The target was a PRC-barrel domain-containing protein from Archaea.

Target sequence: MRAELTSLFGLNIYTNNGVYVGKLQDLVIDVEEQKVTGLAVSDINRELFDISSRGIIIPYRWVITAADIIIIRDVIQRYKKRKED

Starting binder sequence: DLRGKKIVRVRLVFRDSKGKITVINLYFIINIKKEAEEMRQVVEIAEEIAENFSKLKGRLLSMPYTPLN

The predicted pose of the binder on its target:
Amino acid sequence: MRAELTSLFGLNIYTNNGVYVGKLQDLVIDVEEQKVTGLAVSDINRELFDISSRGIIIPYRWVITAADIIIIRDVIQRYKKRKED
Amino acid sequence: DLRGKKIVRVRLVFRDSKGKITVINLYFIINIKKEAEEMRQVVEIAEEIAENFSKLKGRLLSMPYTPLN
């Protein structure tokens, strides 16, 4: 777990449709569960996110794979559209 | 706030041989009922991550622990 986490920092994050999301900046870790629960993302794609903050936190459960890039579920566009309505 | 939970931020600051600064924040969620035990685990996890990152990001300059709630 710990060595694997160091390889994740700085990786670019995409949806499974290939849409750029941002860059992994920081981690949220639950000690009792011994697992990462959240990803703090910077350099976010402003075409995808219409928010004023410089970053977002995504739940780790959205991650599909993490190797040389991080791929997350394509749920962001549906959430964004509903919120703006 | 999370009931029964405490959040501790560990901020890792590295400087490479070219003087580039890298800052990594780790946010640990711990159970207040087991605070002493889980704080030991926070230290162990944070120190292992810092050691691994020093191989990639240079010398560790600081590693402050900050309670957030």

All structures were predicted, and each reported effect reflects a computed interface score rather than a measurement.

## Design 1

The changes Y27G and K34R made the binder inferior by the score to the starting sequence, which remained the template. Binder Tyr27, on strand 2, had formed backbone hydrogen bonds with target Leu27 and Ile29 while lying against Asp26 and Val28. Binder Lys34, in a loop, had formed a salt bridge with target Glu32. The variant could not be placed reliably. Arginine keeps the charge, so the flexible glycine was the likelier cause.

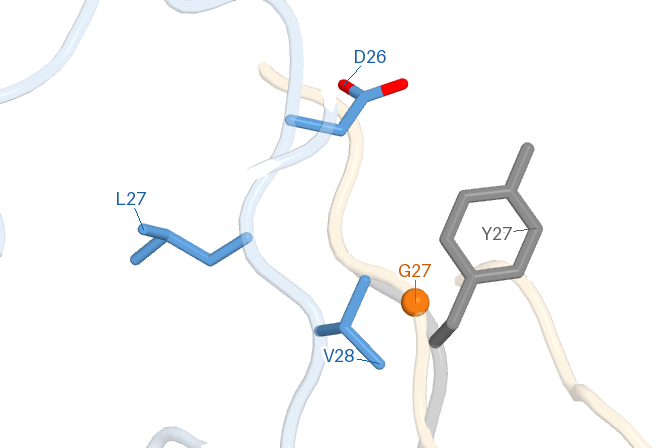
Y27G beside target Asp26, Leu27 and Val28, with the old side chain in gray, the new in orange and target residues in blue. In every panel, a dashed line is a polar contact in that particular model; the text goes by what most predictions agree on, which may be fewer bonds.

## Design 2

With F28S and I45Q, the design was far inferior to the template. Binder Phe28, on strand 2, had covered target Ile29 and Val31, and Ile45, on binder helix 1, had touched target Arg2. No dependable binding mode was predicted. Both changes replaced hydrophobic side chains with polar ones and probably cost nonpolar contact, though their effects were not separated.

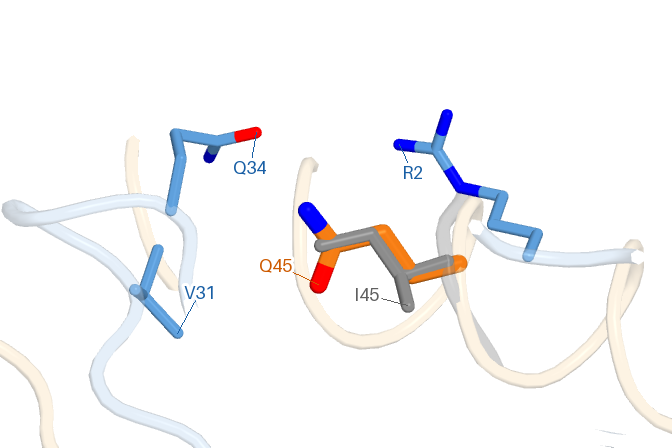
I45Q, overlaid on the template pose, with target Arg2, Val31 and Gln34.

## Design 3

Combining Q41Y with I49M left the score about level, and neither was retained. On binder helix 1, Tyr41 kept the contact with target Val31 but lost the hydrogen bond that glutamine had made to Gln34. Binder Ile49 had only grazed target Arg2, Leu5 and Thr6, whereas Met49 rested against Arg2. The gain and loss may have cancelled, or both may have been minor.

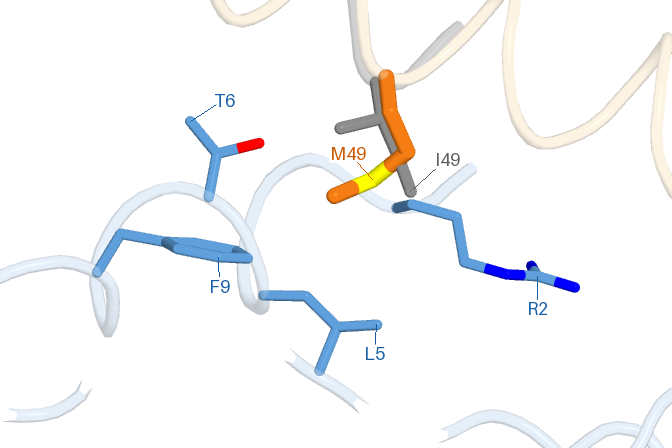
I49M with target Arg2, Leu5, Thr6 and Phe9.

## Design 4

The pair N25E and F28Y proved far inferior by the score. Binder Asn25, on strand 2, had hydrogen-bonded to target Asp26 and paired with the backbone of Leu27. The variant's position was uncertain, but two explanations were plausible: glutamate would bring a like charge toward Asp26, and Tyr28 would add a hydroxyl near hydrophobic target Ile29 and Val31.

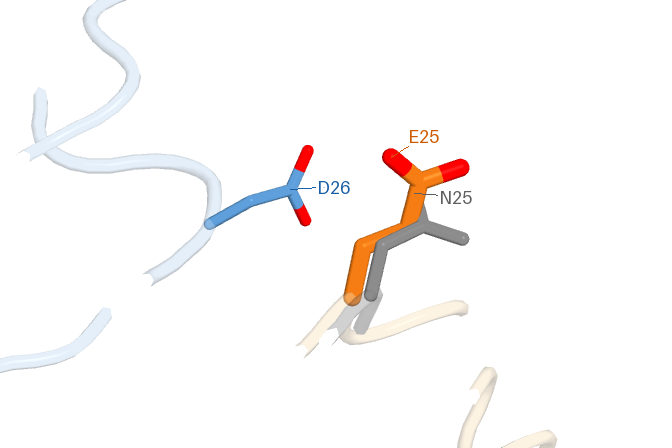
N25E, overlaid on the template pose, with target Asp26.

## Design 5

F28P with F53L gave a design inferior to the template. Binder Phe53, on helix 1, had contacted target Thr6 and Phe9, and the variant yielded no trustworthy complex for comparison. Proline at binder position 28 removed the ring that had covered target Ile29 and Val31. It also fits poorly in strands and may have distorted the neighboring backbone pairing.

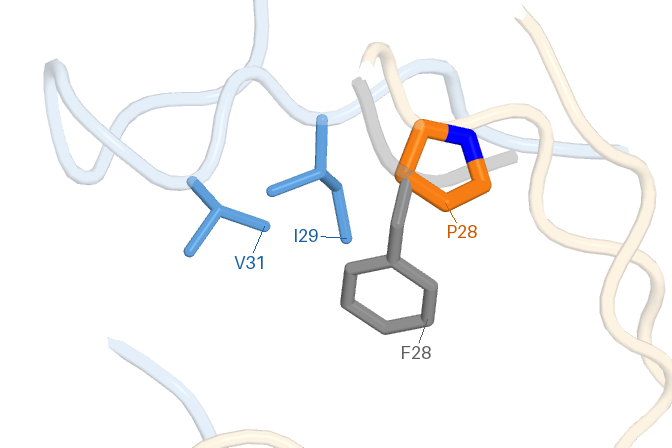
F28P, overlaid on the template pose, with target Ile29 and Val31.

## Design 6

A design carrying Y27M and Q41F was inferior by the score. It gave up the aromatic ring beside target Asp26 and Val28, together with the amide that had hydrogen-bonded to target Gln34. Either loss could have mattered, and the prediction was too uncertain to assign contacts to the new residues.

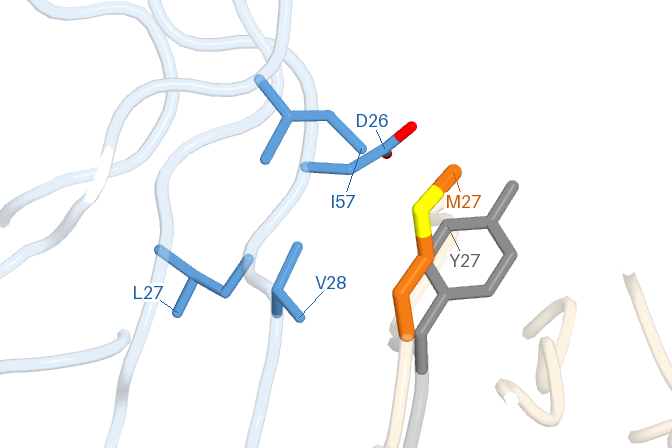
Y27M with target Asp26, Leu27, Val28 and Ile57.

## Design 7

Y27R and Q41K, at the same positions, also produced an inferior design. Although arginine might seem suited to the nearby target Asp26, no well-defined complex emerged. Flexible, charged side chains may have been poor substitutes where binder Tyr27 and Gln41 had met the nonpolar target Val28 and Val31, respectively.

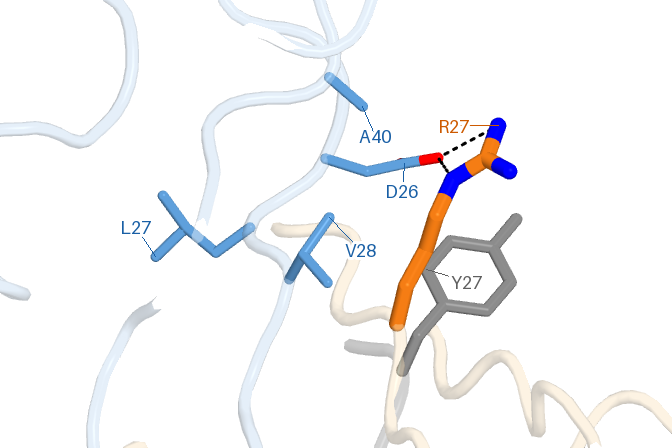
Y27R with target Asp26, Leu27, Val28 and Ala40.

## Design 8

With E38Q and I49F, the design was superior by the score and became the template. On binder helix 1, Gln38 kept the contacts with target Val31 and Glu32 without placing a negative charge beside the latter. Binder Phe49 lay against target Arg2, Leu5, Thr6 and Leu27, a surface isoleucine had hardly reached. Reduced repulsion, fuller packing or both probably outweighed the loss of the hydrogen bond from binder Gln41 to target Gln34.

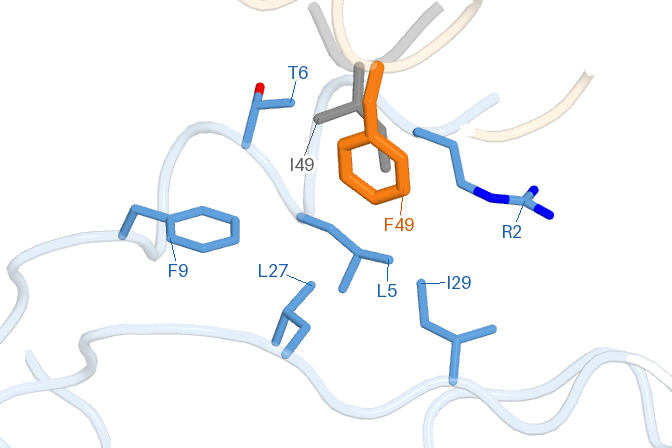
I49F with target Arg2, Leu5, Thr6, Phe9, Leu27 and Ile29.

## Design 9

Introducing F49D and N52W made the binder far inferior to the new template. Binder Asn52, on helix 1, had sat against target Ala3 and Thr6, and the variant could not be positioned with confidence. A charge at position 49 was probably costly beside target Leu5 and Leu27, although the bulk of tryptophan may also have contributed.

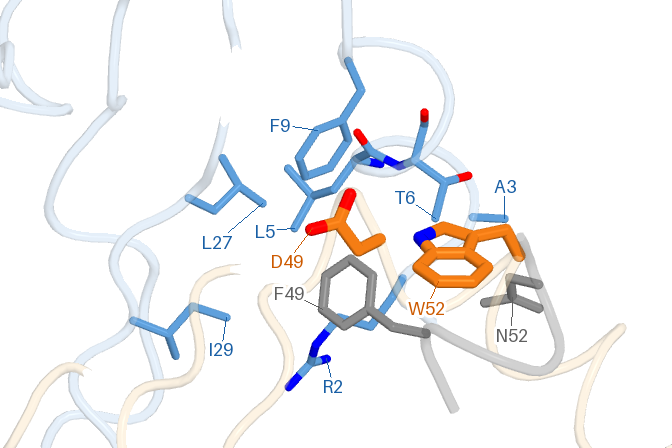
F49D and N52W, overlaid on the template pose, with target Arg2, Ala3, Leu5, Thr6, Phe9, Leu27 and Ile29.

## Design 10

The combination of Y27F and Q38Y was inferior by the score. Binder Phe27 preserved the backbone pairing and the contacts with target Asp26 and Val28, and Tyr38 still met target Val31 and Glu32. Elsewhere, binder Gln41 regained its hydrogen bond to target Gln34, while Lys34 lost its salt bridge to target Glu32. That loss or the missing hydroxyl at position 27 could have been responsible.

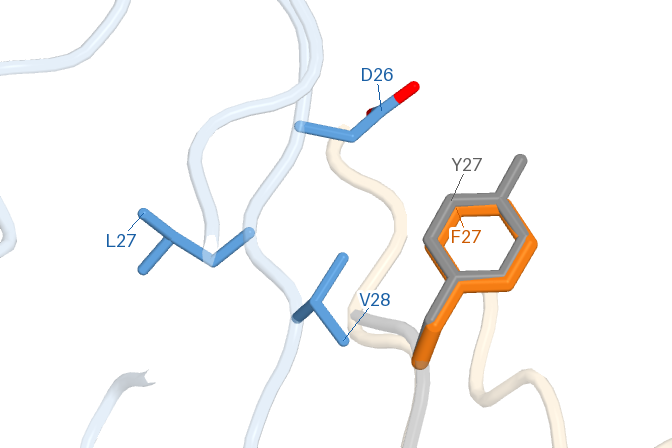
Y27F with target Asp26, Leu27 and Val28.

## Design 11

I29L and I30M together scored on a par with the template and were not kept. On binder strand 2, residue 29 still touched target Val28 and paired with the backbone of Ile29 and Val31, and residue 30 still met Val31. A new salt bridge from binder Lys5 to target Asp30 and a contact from binder Leu56 to target Thr6 brought no net benefit.

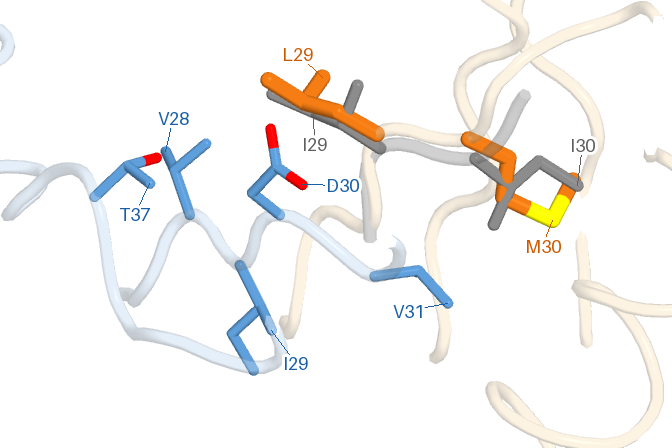
I29L and I30M with target Val28, Ile29, Asp30, Val31 and Thr37.

## Design 12

The single change I45L was essentially neutral, leaving the template as it was. Binder Ile45 had made only marginal contact with target Arg2 and Gln34 in this template. Leucine settled more closely against Arg2, which suggested that a little extra contact there counted for little.

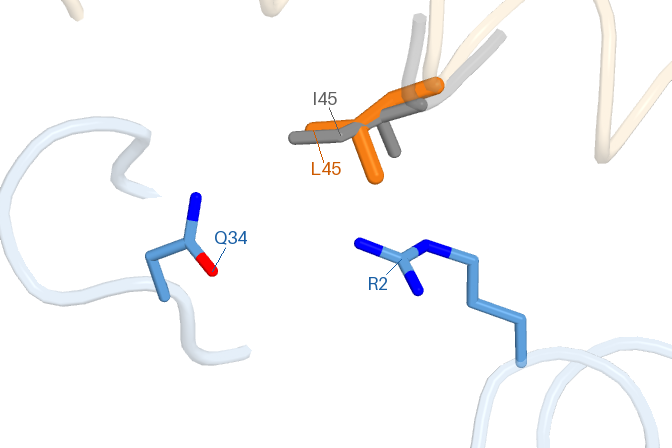
I45L with target Arg2 and Gln34.

## Design 13

The pair N52D and F53L proved far superior by the score, and both were carried forward. Binder Asp52 touched target Thr6, where asparagine had touched Ala3 as well, and Leu53 met target Thr6 and Phe9 as phenylalanine had. These contacts did not explain the large gain. Aspartate may have complemented nearby target Arg2, or leucine may have fitted more easily. The result also pointed to proline as the likelier liability in design 5, which shared F53L.

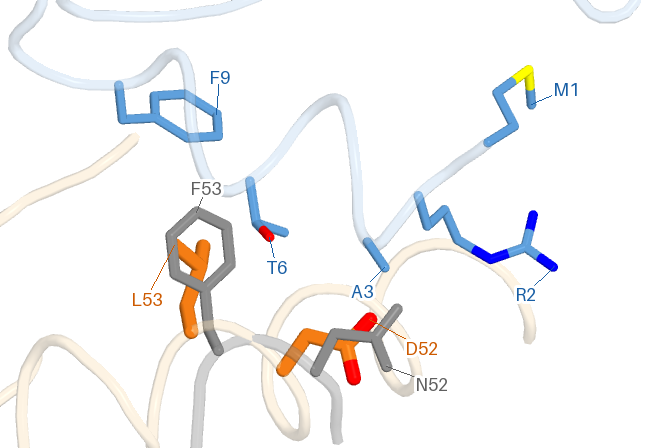
N52D and F53L with target Met1, Arg2, Ala3, Thr6 and Phe9.

## Design 14

L56R alone gave a superior design, which became the template. Leu56, on binder helix 1, had scarcely reached target Thr6, whereas the longer arginine donated a hydrogen bond to its backbone. Binder Asp52 also gained a hydrogen bond to Thr6, and Ile45 came against target Arg2. The added polar contacts plausibly secured the binder helix against the target helix.

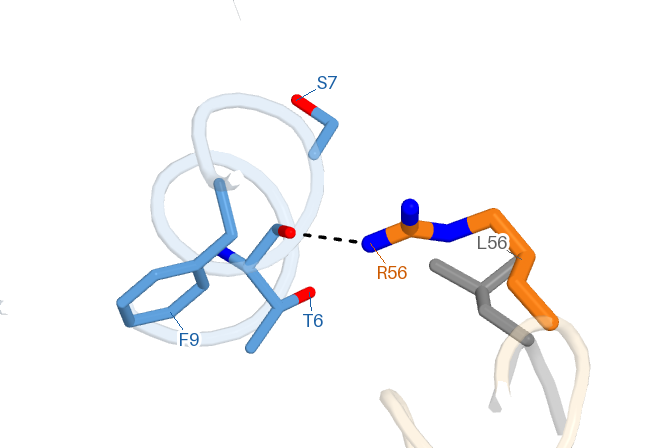
L56R with target Thr6, Ser7 and Phe9.

## Design 15

K5R made no appreciable difference to the score and was not retained. On binder strand 1, Lys5 had formed a salt bridge with target Glu32, while Arg5 formed one with Asp30. One acidic partner was apparently about as good as the other.

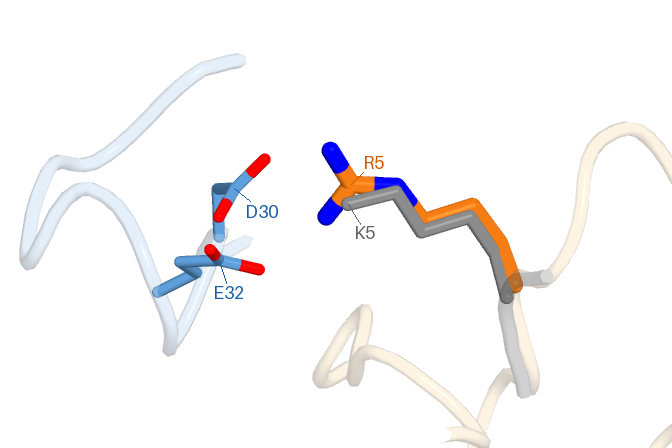
K5R with target Asp30 and Glu32.

## Design 16

Together, F49V and R56D rendered the design inferior to the template. Binder Phe49 had by then spanned target Arg2, Leu5, Thr6, Phe9, Leu27 and Ile29, of which the smaller valine reached only Thr6. Binder Asp56 made no persistent contact, and its side chain could not donate arginine's hydrogen bond to the Thr6 backbone. Both losses probably contributed.

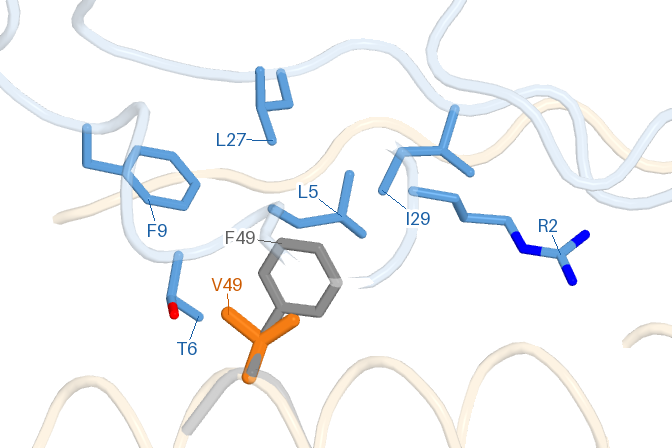
F49V with target Arg2, Leu5, Thr6, Phe9, Leu27 and Ile29.

## Design 17

A design carrying I29Y and I45W was comparable to the template, which stayed in place. Binder Tyr29 preserved the backbone pairing and the contact with target Val28. Trp45 met target Leu5, Ile29 and Gln34 instead of Arg2. Both positions thus appeared to accommodate large aromatic rings, without a net advantage.

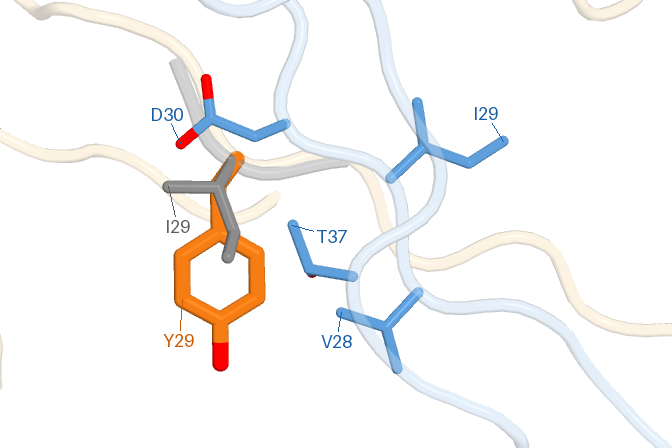
I29Y with target Val28, Ile29, Asp30 and Thr37.

## Design 18

The single change Y27D was inferior by the score and was not adopted. Binder Asp27 kept the backbone hydrogen bonds to target Leu27 and Ile29 and still touched Val28, but the contact with Asp26 disappeared. Because the pairing survived, the decline probably came from the side chain, through loss of the ring or repulsion from target Asp26.

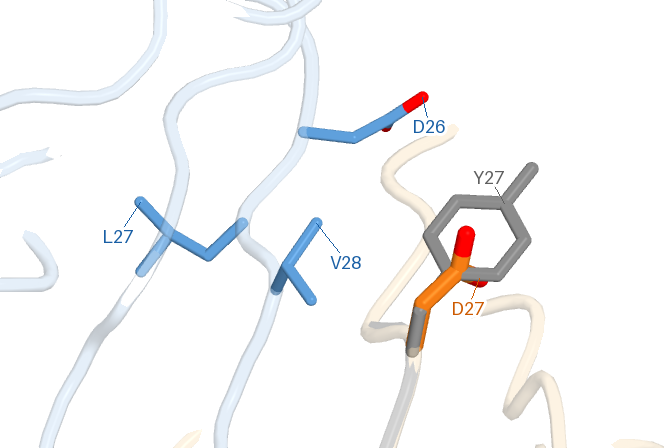
Y27D with target Asp26, Leu27 and Val28.

## Final design and target preferences

Design 14 was the best overall. It carried E38Q, I49F, N52D, F53L and L56R, was far superior to the starting binder by the score, and had a confidently predicted interface.

Final sequence: DLRGKKIVRVRLVFRDSKGKITVINLYFIINIKKEAEQMRQVVEIAEEFAEDLSKRKGRLLSMPYTPLN

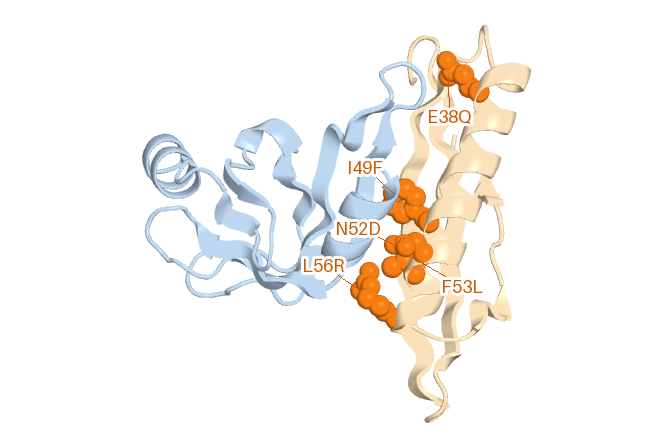
The final complex, with the target in pale blue, the binder in pale orange and side chains differing from the start as orange spheres.

The predictions favored a binder strand paired with target residues 25 to 31, using the backbone of binder positions 23, 25, 27 and 29. Along it, the preferred side chains were a neutral hydrogen-bonding Asn25 beside target Asp26, Tyr27 over target Asp26 and Val28, and a hydrophobic Phe28 against target Ile29 and Val31. Around target Glu32, the best design offered positive or neutral polar groups from Lys5, Asn31, Lys34 and Gln38.

On the binder helix, the predictions favored a large hydrophobic Phe49 in the patch around target Leu5, Phe9, Leu27 and Ile29, with binder Asp52, Leu53 and the hydrogen-bond donor Arg56 gathered around target Thr6. Binder Glu48 formed a salt bridge with target Arg2 but was never varied. Positions 29, 30 and 45 tolerated other hydrophobic or aromatic residues, and position 5 accepted either lysine or arginine.

By the score, the choices to avoid were replacing binder Tyr27 or Phe28, placing a small or charged residue at position 49, and putting acidic residues at position 56 or beside target Asp26 and Glu32. Most of these preferences were inferred from paired changes; among the gains and losses, only those from L56R and Y27D were isolated.